# Designing a minibinder for a DUF493 domain-containing protein

The target is a DUF493 domain-containing protein from Bacteroidota.

Target sequence: MEQEEEKDFYDRLRKELAESTSWPSDYLFKFIVATDDNKIQTIHKIFDNSGAVIESRQSRKGKYTSISVTIHLADPDAVIEYYKQVSRIEGVISL

Starting binder: PLLELVEAAFREIEDYLKSQGEDTGPVRYRFDRIIGDKEKIINFFEGLLAFELPDNPELAKAVEEVLKKIRESPYSLQ

Predicted structure:
Amino acid sequence: MEQEEEKDFYDRLRKELAESTSWPSDYLFKFIVATDDNKIQTIHKIFDNSGAVIESRQSRKGKYTSISVTIHLADPDAVIEYYKQVSRIEGVISL
Amino acid sequence: PLLELVEAAFREIEDYLKSQGEDTGPVRYRFDRIIGDKEKIINFFEGLLAFELPDNPELAKAVEEVLKKIRESPYSLQ
Repeated sequence: MEQEEEKDFYDRLRKELAESTSWPSDYLFKFIVATDDNKIQTIHKIFDNSGAVIESRQSRKGKYTSISVTIHLADPDAVIEYYKQVSRIEGVISL
Repeated sequence: PLLELVEAAFREIEDYLKSQGEDTGPVRYRFDRIIGDKEKIINFFEGLLAFELPDNPELAKAVEEVLKKIRESPYSLQ
């Protein structure tokens, strides 16, 4: 049940990415998380050795962290695999 | 009811993000999964207020008003 809803979401995303962009392409991920060093470190590790450029910014009081990842990817499946890995982190907002 | 206001606020955010060139599929997927959890929906809107809404003060104000109502209620979705 949950796995089927997740599959449907990623299938739609794959089609949208294939239709809107020529691949390979640069892709921008934007993530927001309540500030947590472990969660932030996990995001960095997911993109280790990918050639990604990662920039982060905290909200005014530091309660939230925004992480922008610019990365050159071969196809929509590569994008989806990163979304799947990041989605395992509790509380991450993917934009 | 409050749920309708929460959904309407998110739709306004979604429309705004689309106007800025964003693909809103991922953020819609997240919203649909968390709308039933008070702490998660508060964090969701607060995060968007911090990073995505500063350039739209009218929408930011509307979202802050909905947040106030969420915080003041037991906020339970069935």

All structures and outcomes here come from computed predictions, not from measurements of binding.

## Round 1

Q: Binder Phe44, in helix 3, rests against target Ile93. What does p.Phe44Trp do?

A: The modelled interface deteriorates. Tryptophan still meets Ile93, so its extra bulk finds no new partner, and contacts shift elsewhere in the binder. The smaller ring probably fits this patch better.

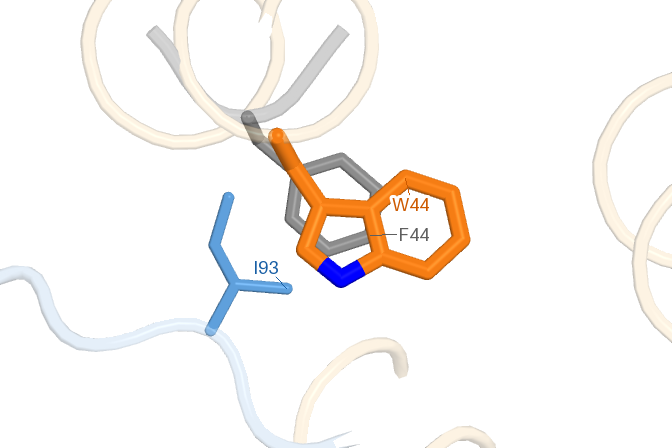
The p.Phe44Trp substitution beside Ile93, with the old side chain gray, the new one orange and target residues blue. Dashes in these pictures mark polar contacts in a single prediction; the description keeps to bonds found in a majority of the models.

## Round 2

Q: Binder Phe51, in helix 3, lies across target Ile32, Arg57 to Ser59 and Tyr64 to Ser66. How does p.Phe51Thr fare?

A: Predicted affinity decreases. Threonine keeps Ile32 and Ser66 and makes a backbone hydrogen bond with Arg57, but seems too small to cover this broad strand surface.

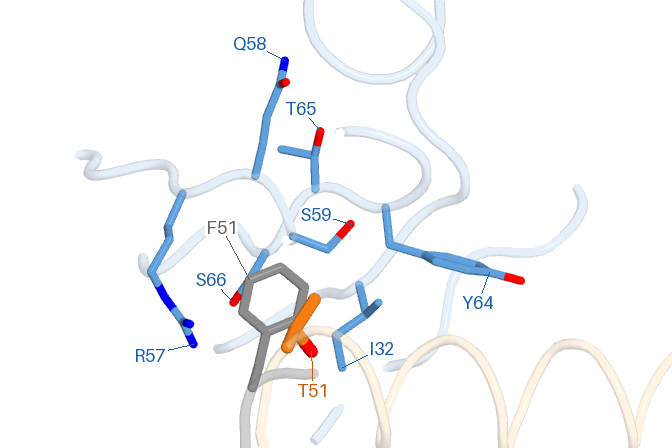
The p.Phe51Thr substitution near target Ile32, Arg57 and Ser66.

## Round 3

Q: Binder loop residue Glu22 forms a salt bridge with target Lys30. What follows from p.Glu22Gln?

A: The modelled interface improves, and this design becomes the current lead. Glutamine hydrogen-bonds to Lys30 instead. Since binder Glu52 already pairs with that lysine, a neutral partner may suffice here.

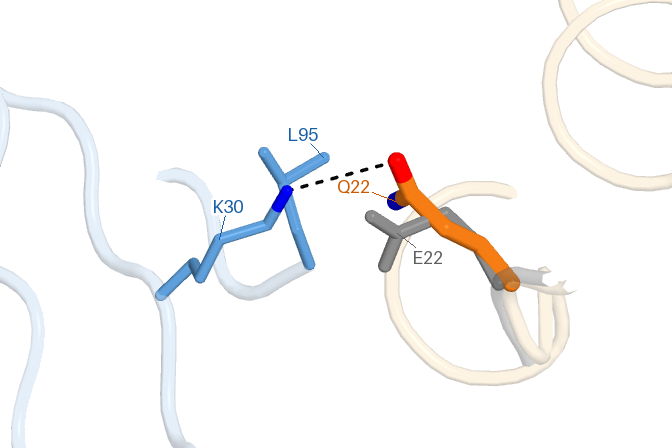
The p.Glu22Gln substitution beside target Lys30 and Leu95.

## Round 4

Q: Binder Pro26, in helix 2, touches target Phe9, Tyr83, Ser94 and Leu95. What about p.Pro26Met?

A: Predicted affinity increases, so Met26 is carried forward. It meets the same residues, and its flexible, nonpolar chain may fill the space more snugly. Elsewhere, binder Arg33 gains a salt bridge with target Glu5, while binder Val27 loses its backbone hydrogen bond to Ser94.

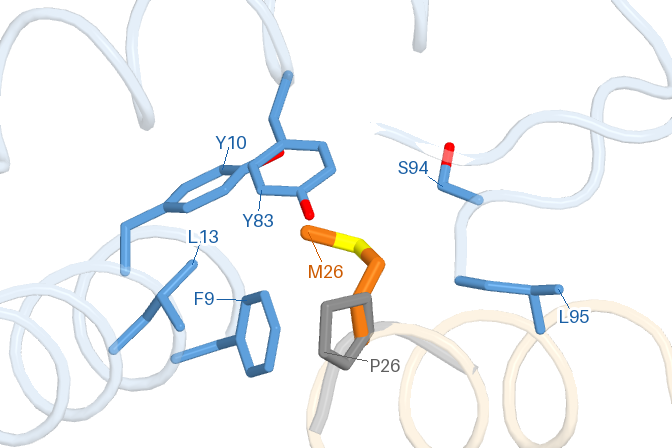
The p.Pro26Met substitution among target Phe9, Tyr83, Ser94 and Leu95.

## Round 5

Q: Binder Glu52, in helix 3, pairs with target Lys30 and touches Leu95. What does p.Glu52Arg change?

A: It is expected to give a weaker binder. Arginine keeps the Leu95 contact but puts a positive charge beside Lys30, probably turning attraction into repulsion.

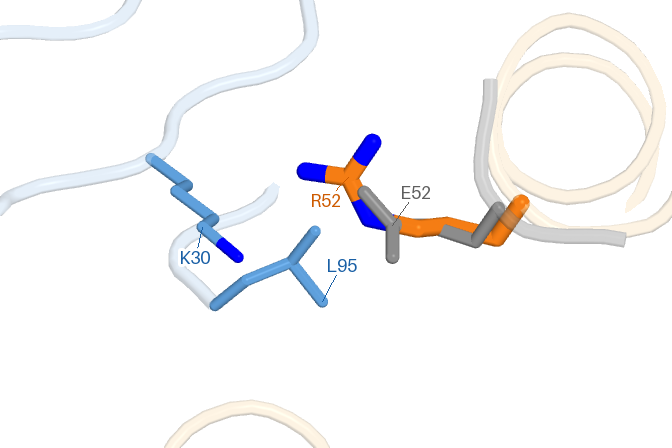
The p.Glu52Arg substitution beside target Lys30 and Leu95.

## Round 6

Q: Binder loop residue Asp23 sits near the similarly charged target Glu16. How does p.Asp23His compare?

A: Predicted affinity is essentially unchanged, and Asp23 stays. Histidine hydrogen-bonds to Glu16, so the original charge pairing apparently costs little.

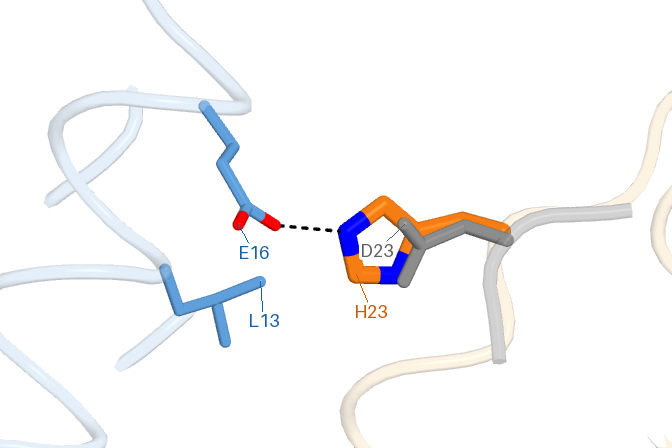
The p.Asp23His substitution near target Leu13 and Glu16.

## Round 7

Q: Binder Met26 contacts target Phe9, Tyr83, Ser94 and Leu95. What happens with p.Met26Phe?

A: The calculation disfavors it. The ring reaches target Tyr10 and Leu13 but loses Leu95. A rigid aromatic group may adapt to this site less well than methionine.

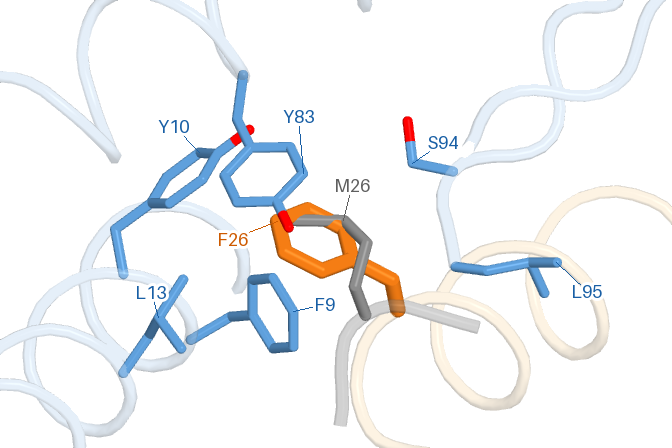
The p.Met26Phe substitution among target Phe9, Tyr10, Leu13 and Leu95.

## Round 8

Q: Binder Val27 touches target Leu95, binder Arg33 pairs with target Glu5, and binder Asn43 hydrogen-bonds to target Tyr64. What does p.Val27Trp/p.Arg33His/p.Asn43Val do?

A: The modelled interface deteriorates sharply. Trp27 still meets Leu95, His33 only grazes Glu5, and Val43 touches Tyr64 without a hydrogen bond. Binder Lys40 also loses its salt bridge to target Glu90. The polar losses may matter, but the substitutions cannot be separated here.

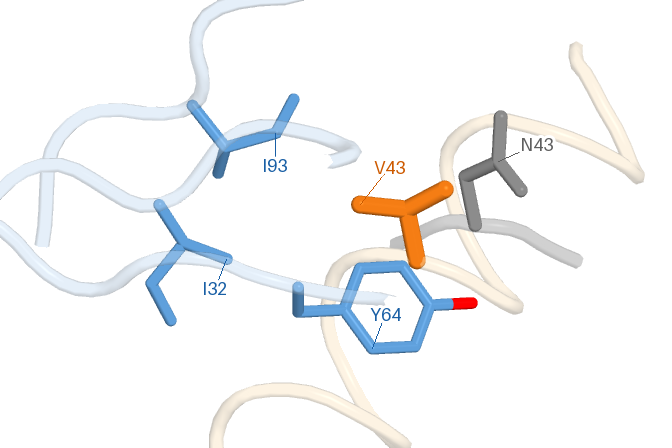
The p.Asn43Val substitution near target Ile32, Tyr64 and Ile93.

## Round 9

Q: Binder Gly25 skims target Phe9, binder Tyr29 rests against it, and binder Phe44 meets target Ile93. What about p.Gly25Tyr/p.Tyr29Lys/p.Phe44Asn?

A: Predicted affinity decreases greatly. Tyr25 contacts Phe9 and hydrogen-bonds to the target's Glu5 backbone, but Lys29 leaves Phe9 and Asn44 hardly reaches Ile93. Lost nonpolar packing is a plausible shared cause.

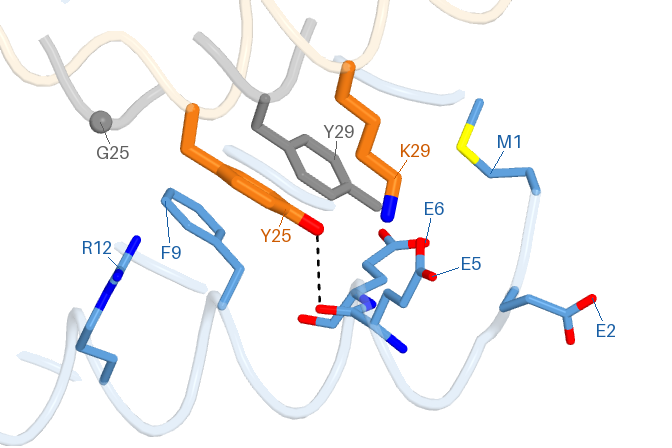
The p.Gly25Tyr/p.Tyr29Lys substitutions near target Glu5, Glu6 and Phe9.

## Round 10

Q: Binder Asn43, in helix 3, lies against target Tyr64 and hydrogen-bonds to it. How does p.Asn43Ile fare?

A: This design is expected to be a weaker binder. Like valine in round 8, isoleucine keeps the contact without the hydrogen bond, suggesting that the polar amide is useful.

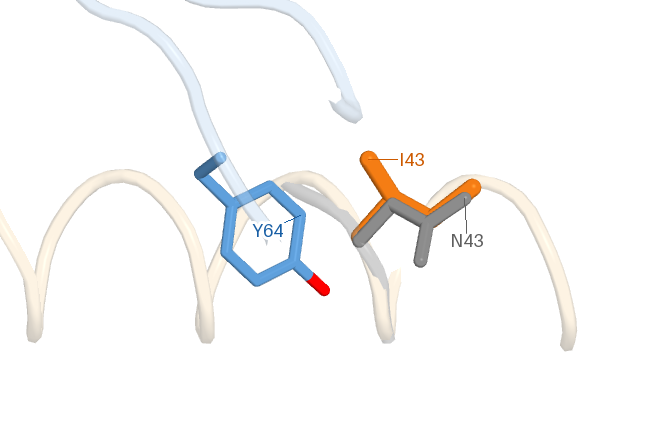
The p.Asn43Ile substitution beside target Tyr64.

## Round 11

Q: Binder Arg33, in helix 2, forms a salt bridge with target Glu5. What follows from p.Arg33Ile?

A: The calculation shows no clear preference, so Arg33 remains. Isoleucine makes no lasting target contact, and the bridge from binder Lys40 to target Glu90 also goes. Neither charge pair seems essential.

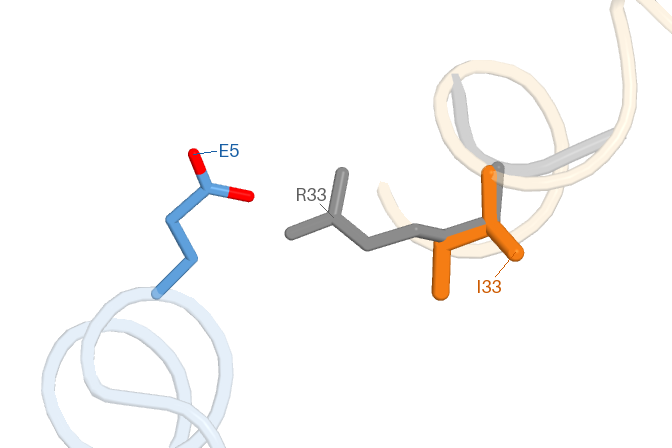
The p.Arg33Ile substitution near target Glu5.

## Round 12

Q: Binder Arg33 pairs with target Glu5. Binder Glu46 pairs with target Lys63 and hydrogen-bonds to Tyr64, while binder Leu48 brushes target Ile32 and Leu95. What does p.Arg33Tyr/p.Glu46Lys/p.Leu48Val do?

A: It is strongly disfavored by the calculation. The binder cannot be placed reliably, leaving its new contacts unknown. Repulsion between Lys46 and Lys63 is a possible cause, though it is not tested alone.

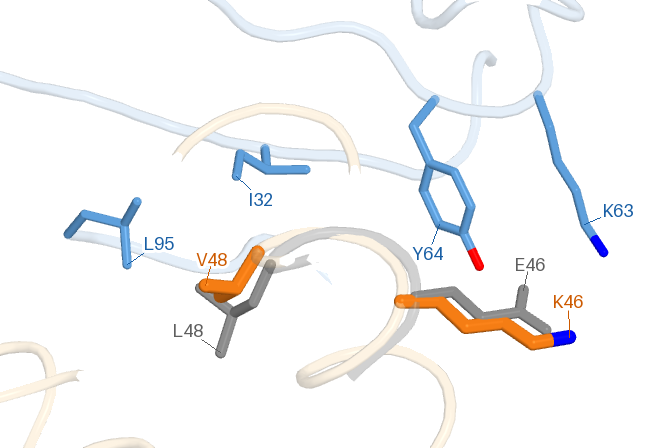
The p.Glu46Lys/p.Leu48Val substitutions with target Ile32, Lys63, Tyr64 and Leu95.

## Round 13

Q: Binder Met26 and Tyr29 both touch target Phe9, and binder Phe51 covers the strands around target Ile32. What happens with p.Met26Ile/p.Tyr29Phe/p.Phe51Tyr?

A: Predicted affinity decreases steeply. Yet Ile26 keeps methionine's partners, Phe29 adds target Glu6, and Tyr51 adds hydrogen bonds to the target backbone at Arg57, Ser59 and Tyr64. These contacts do not explain the decline.

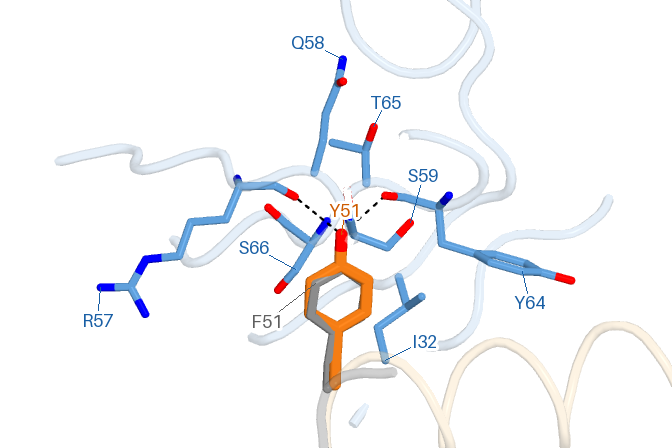
The p.Phe51Tyr substitution among target Ile32, Arg57, Ser59 and Tyr64.

## Round 14

Q: Binder Arg33 pairs with target Glu5, binder Ile42 has no lasting target partner, and binder Leu48 skims target Ile32 and Leu95. How does p.Arg33Lys/p.Ile42Val/p.Leu48Tyr compare?

A: It is expected to be a much weaker binder. Lys33 and Val42 only graze target Glu2 and Tyr64, respectively. Tyr48 settles against Leu95 while binder Val27 loses that contact, so crowding may contribute.

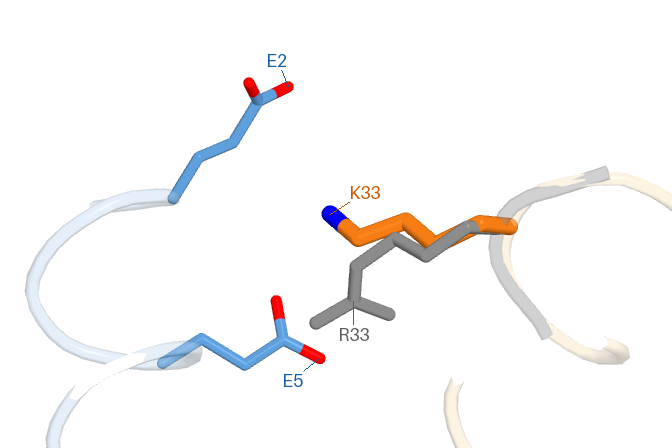
The p.Arg33Lys substitution near target Glu2 and Glu5.

## Round 15

Q: The current lead still pairs binder Arg33 with target Glu5. What does p.Arg33Tyr do alone?

A: Predicted affinity holds about level, and the current lead is kept. Tyrosine merely brushes target Glu2, again suggesting a tolerant position. The decline in round 12 therefore probably involves the substitutions at binder positions 46 or 48.

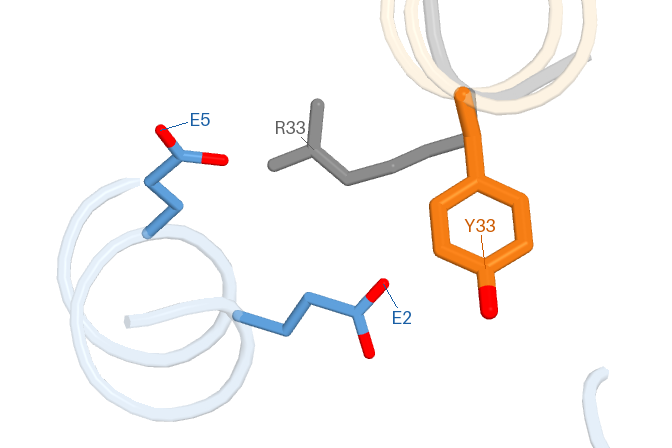
The p.Arg33Tyr substitution near target Glu2 and Glu5.

## Round 16

Q: In helix 2, binder Gly25 skims target Phe9 and binder Tyr29 rests against it. Binder Arg30 grazes target Ser87, Val92 and Ser94. What about p.Gly25Ser/p.Tyr29Arg/p.Arg30Asp?

A: The modelled interface improves, and all three substitutions enter the current lead. Ser25 and Arg29 both contact Phe9. Ser25 hydrogen-bonds to target Glu16, Arg29 to target Tyr10 and Ser87, and Asp30 to the Ser94 backbone.

Binder Met26 also reaches target Leu13, and binder Val27 regains its backbone bond to Ser94, although the bridge to target Glu5 goes. Adding hydrogen bonds while keeping Phe9 covered probably helps, but no single substitution can take the credit.

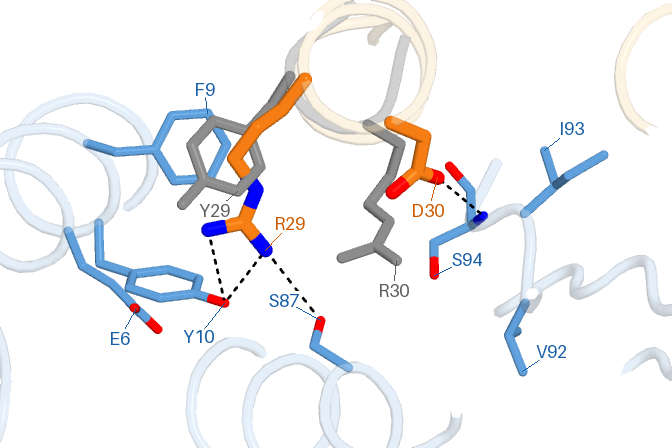
The p.Tyr29Arg/p.Arg30Asp substitutions near target Phe9, Tyr10, Ser87 and Ser94.

## Round 17

Q: In the binder's loops, Gln22 now just brushes target Leu95, while Asn56 and Leu77 lack lasting target contacts. How does p.Gln22Ile/p.Asn56Asp/p.Leu77Ile fare?

A: The calculation disfavors it. None of the new residues engages the target steadily, and binder Met26 loses target Leu13. The contacts offer no clear explanation.

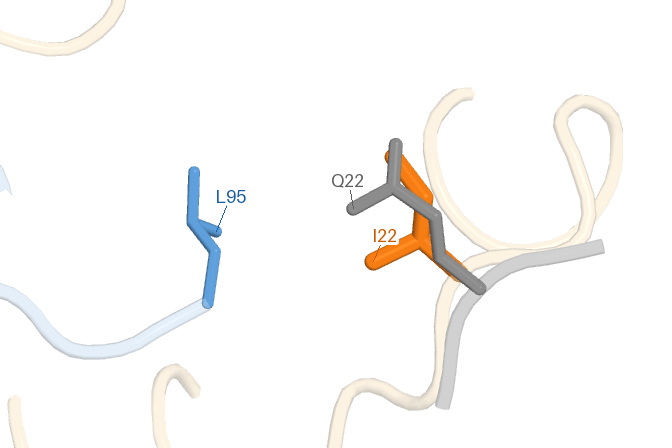
The p.Gln22Ile substitution near target Leu95.

## Round 18

Q: Binder loop residue Tyr75 has no lasting target contact. What follows from p.Tyr75Gly?

A: The modelled interface is about as good as before, and Tyr75 stays. Glycine makes no steady contact either. Binder Met26 again loses target Leu13, so that loss alone is unlikely to explain round 17.

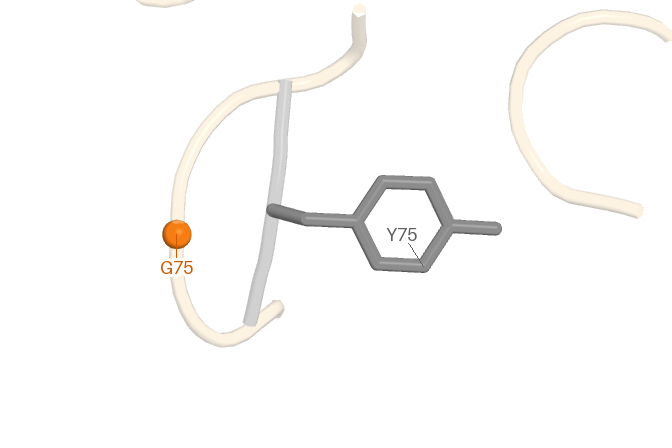
The p.Tyr75Gly substitution, with no target residue close enough to draw.

## Round 19

Q: Binder Asp30 hydrogen-bonds to the target's Ser94 backbone, binder Phe44 meets target Ile93, and binder Phe51 covers the strands around target Ile32. What does p.Asp30Pro/p.Phe44Tyr/p.Phe51His do?

A: Predicted affinity decreases sharply, and no dependable bound arrangement emerges. Proline could distort helix 2, and more polar rings could weaken packing, but their separate effects are unknown.

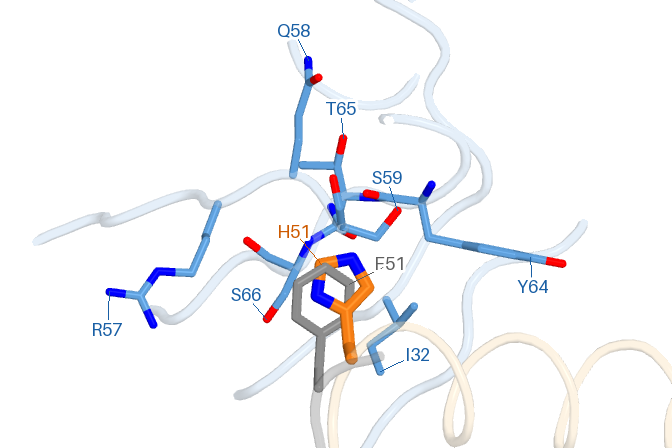
The p.Phe51His substitution with target Ile32, Arg57 and Tyr64.

## What the predictions favor

The best design comes from round 16 and carries p.Glu22Gln/p.Gly25Ser/p.Pro26Met/p.Tyr29Arg/p.Arg30Asp. Its interface is confidently modelled, and it is expected to be a much stronger binder than the starting design.

Final binder: PLLELVEAAFREIEDYLKSQGQDTSMVRRDFDRIIGDKEKIINFFEGLLAFELPDNPELAKAVEEVLKKIRESPYSLQ

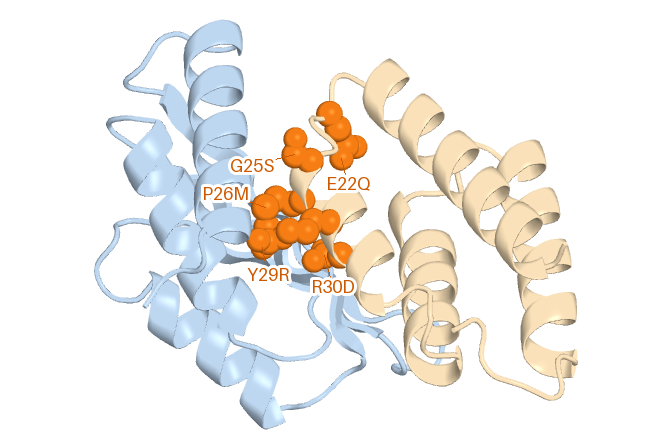
The final complex, with the target pale blue, the binder pale orange and side chains that differ from the start as orange spheres.

In binder helix 2, the predictions favor flexible, nonpolar Met26 against target Phe9 and Tyr83, over proline or phenylalanine. Around it, binder Ser25, Arg29 and Asp30 are favored as a group that supplies hydrogen bonds. In the preceding loop, neutral Gln22 is preferred to glutamate.

In binder helix 3, they favor Phe51 across the target strands, Phe44 against target Ile93, polar Asn43 beside target Tyr64, and acidic Glu52 facing target Lys30. Keeping binder Glu46 opposite target Lys63 also looks prudent, on less direct evidence. Binder positions 23, 33 and 75 tolerate the single substitutions tried.

The predictions argue against shrinking binder Phe51, enlarging Phe44, making position 43 nonpolar, or placing a positive charge next to target Lys30.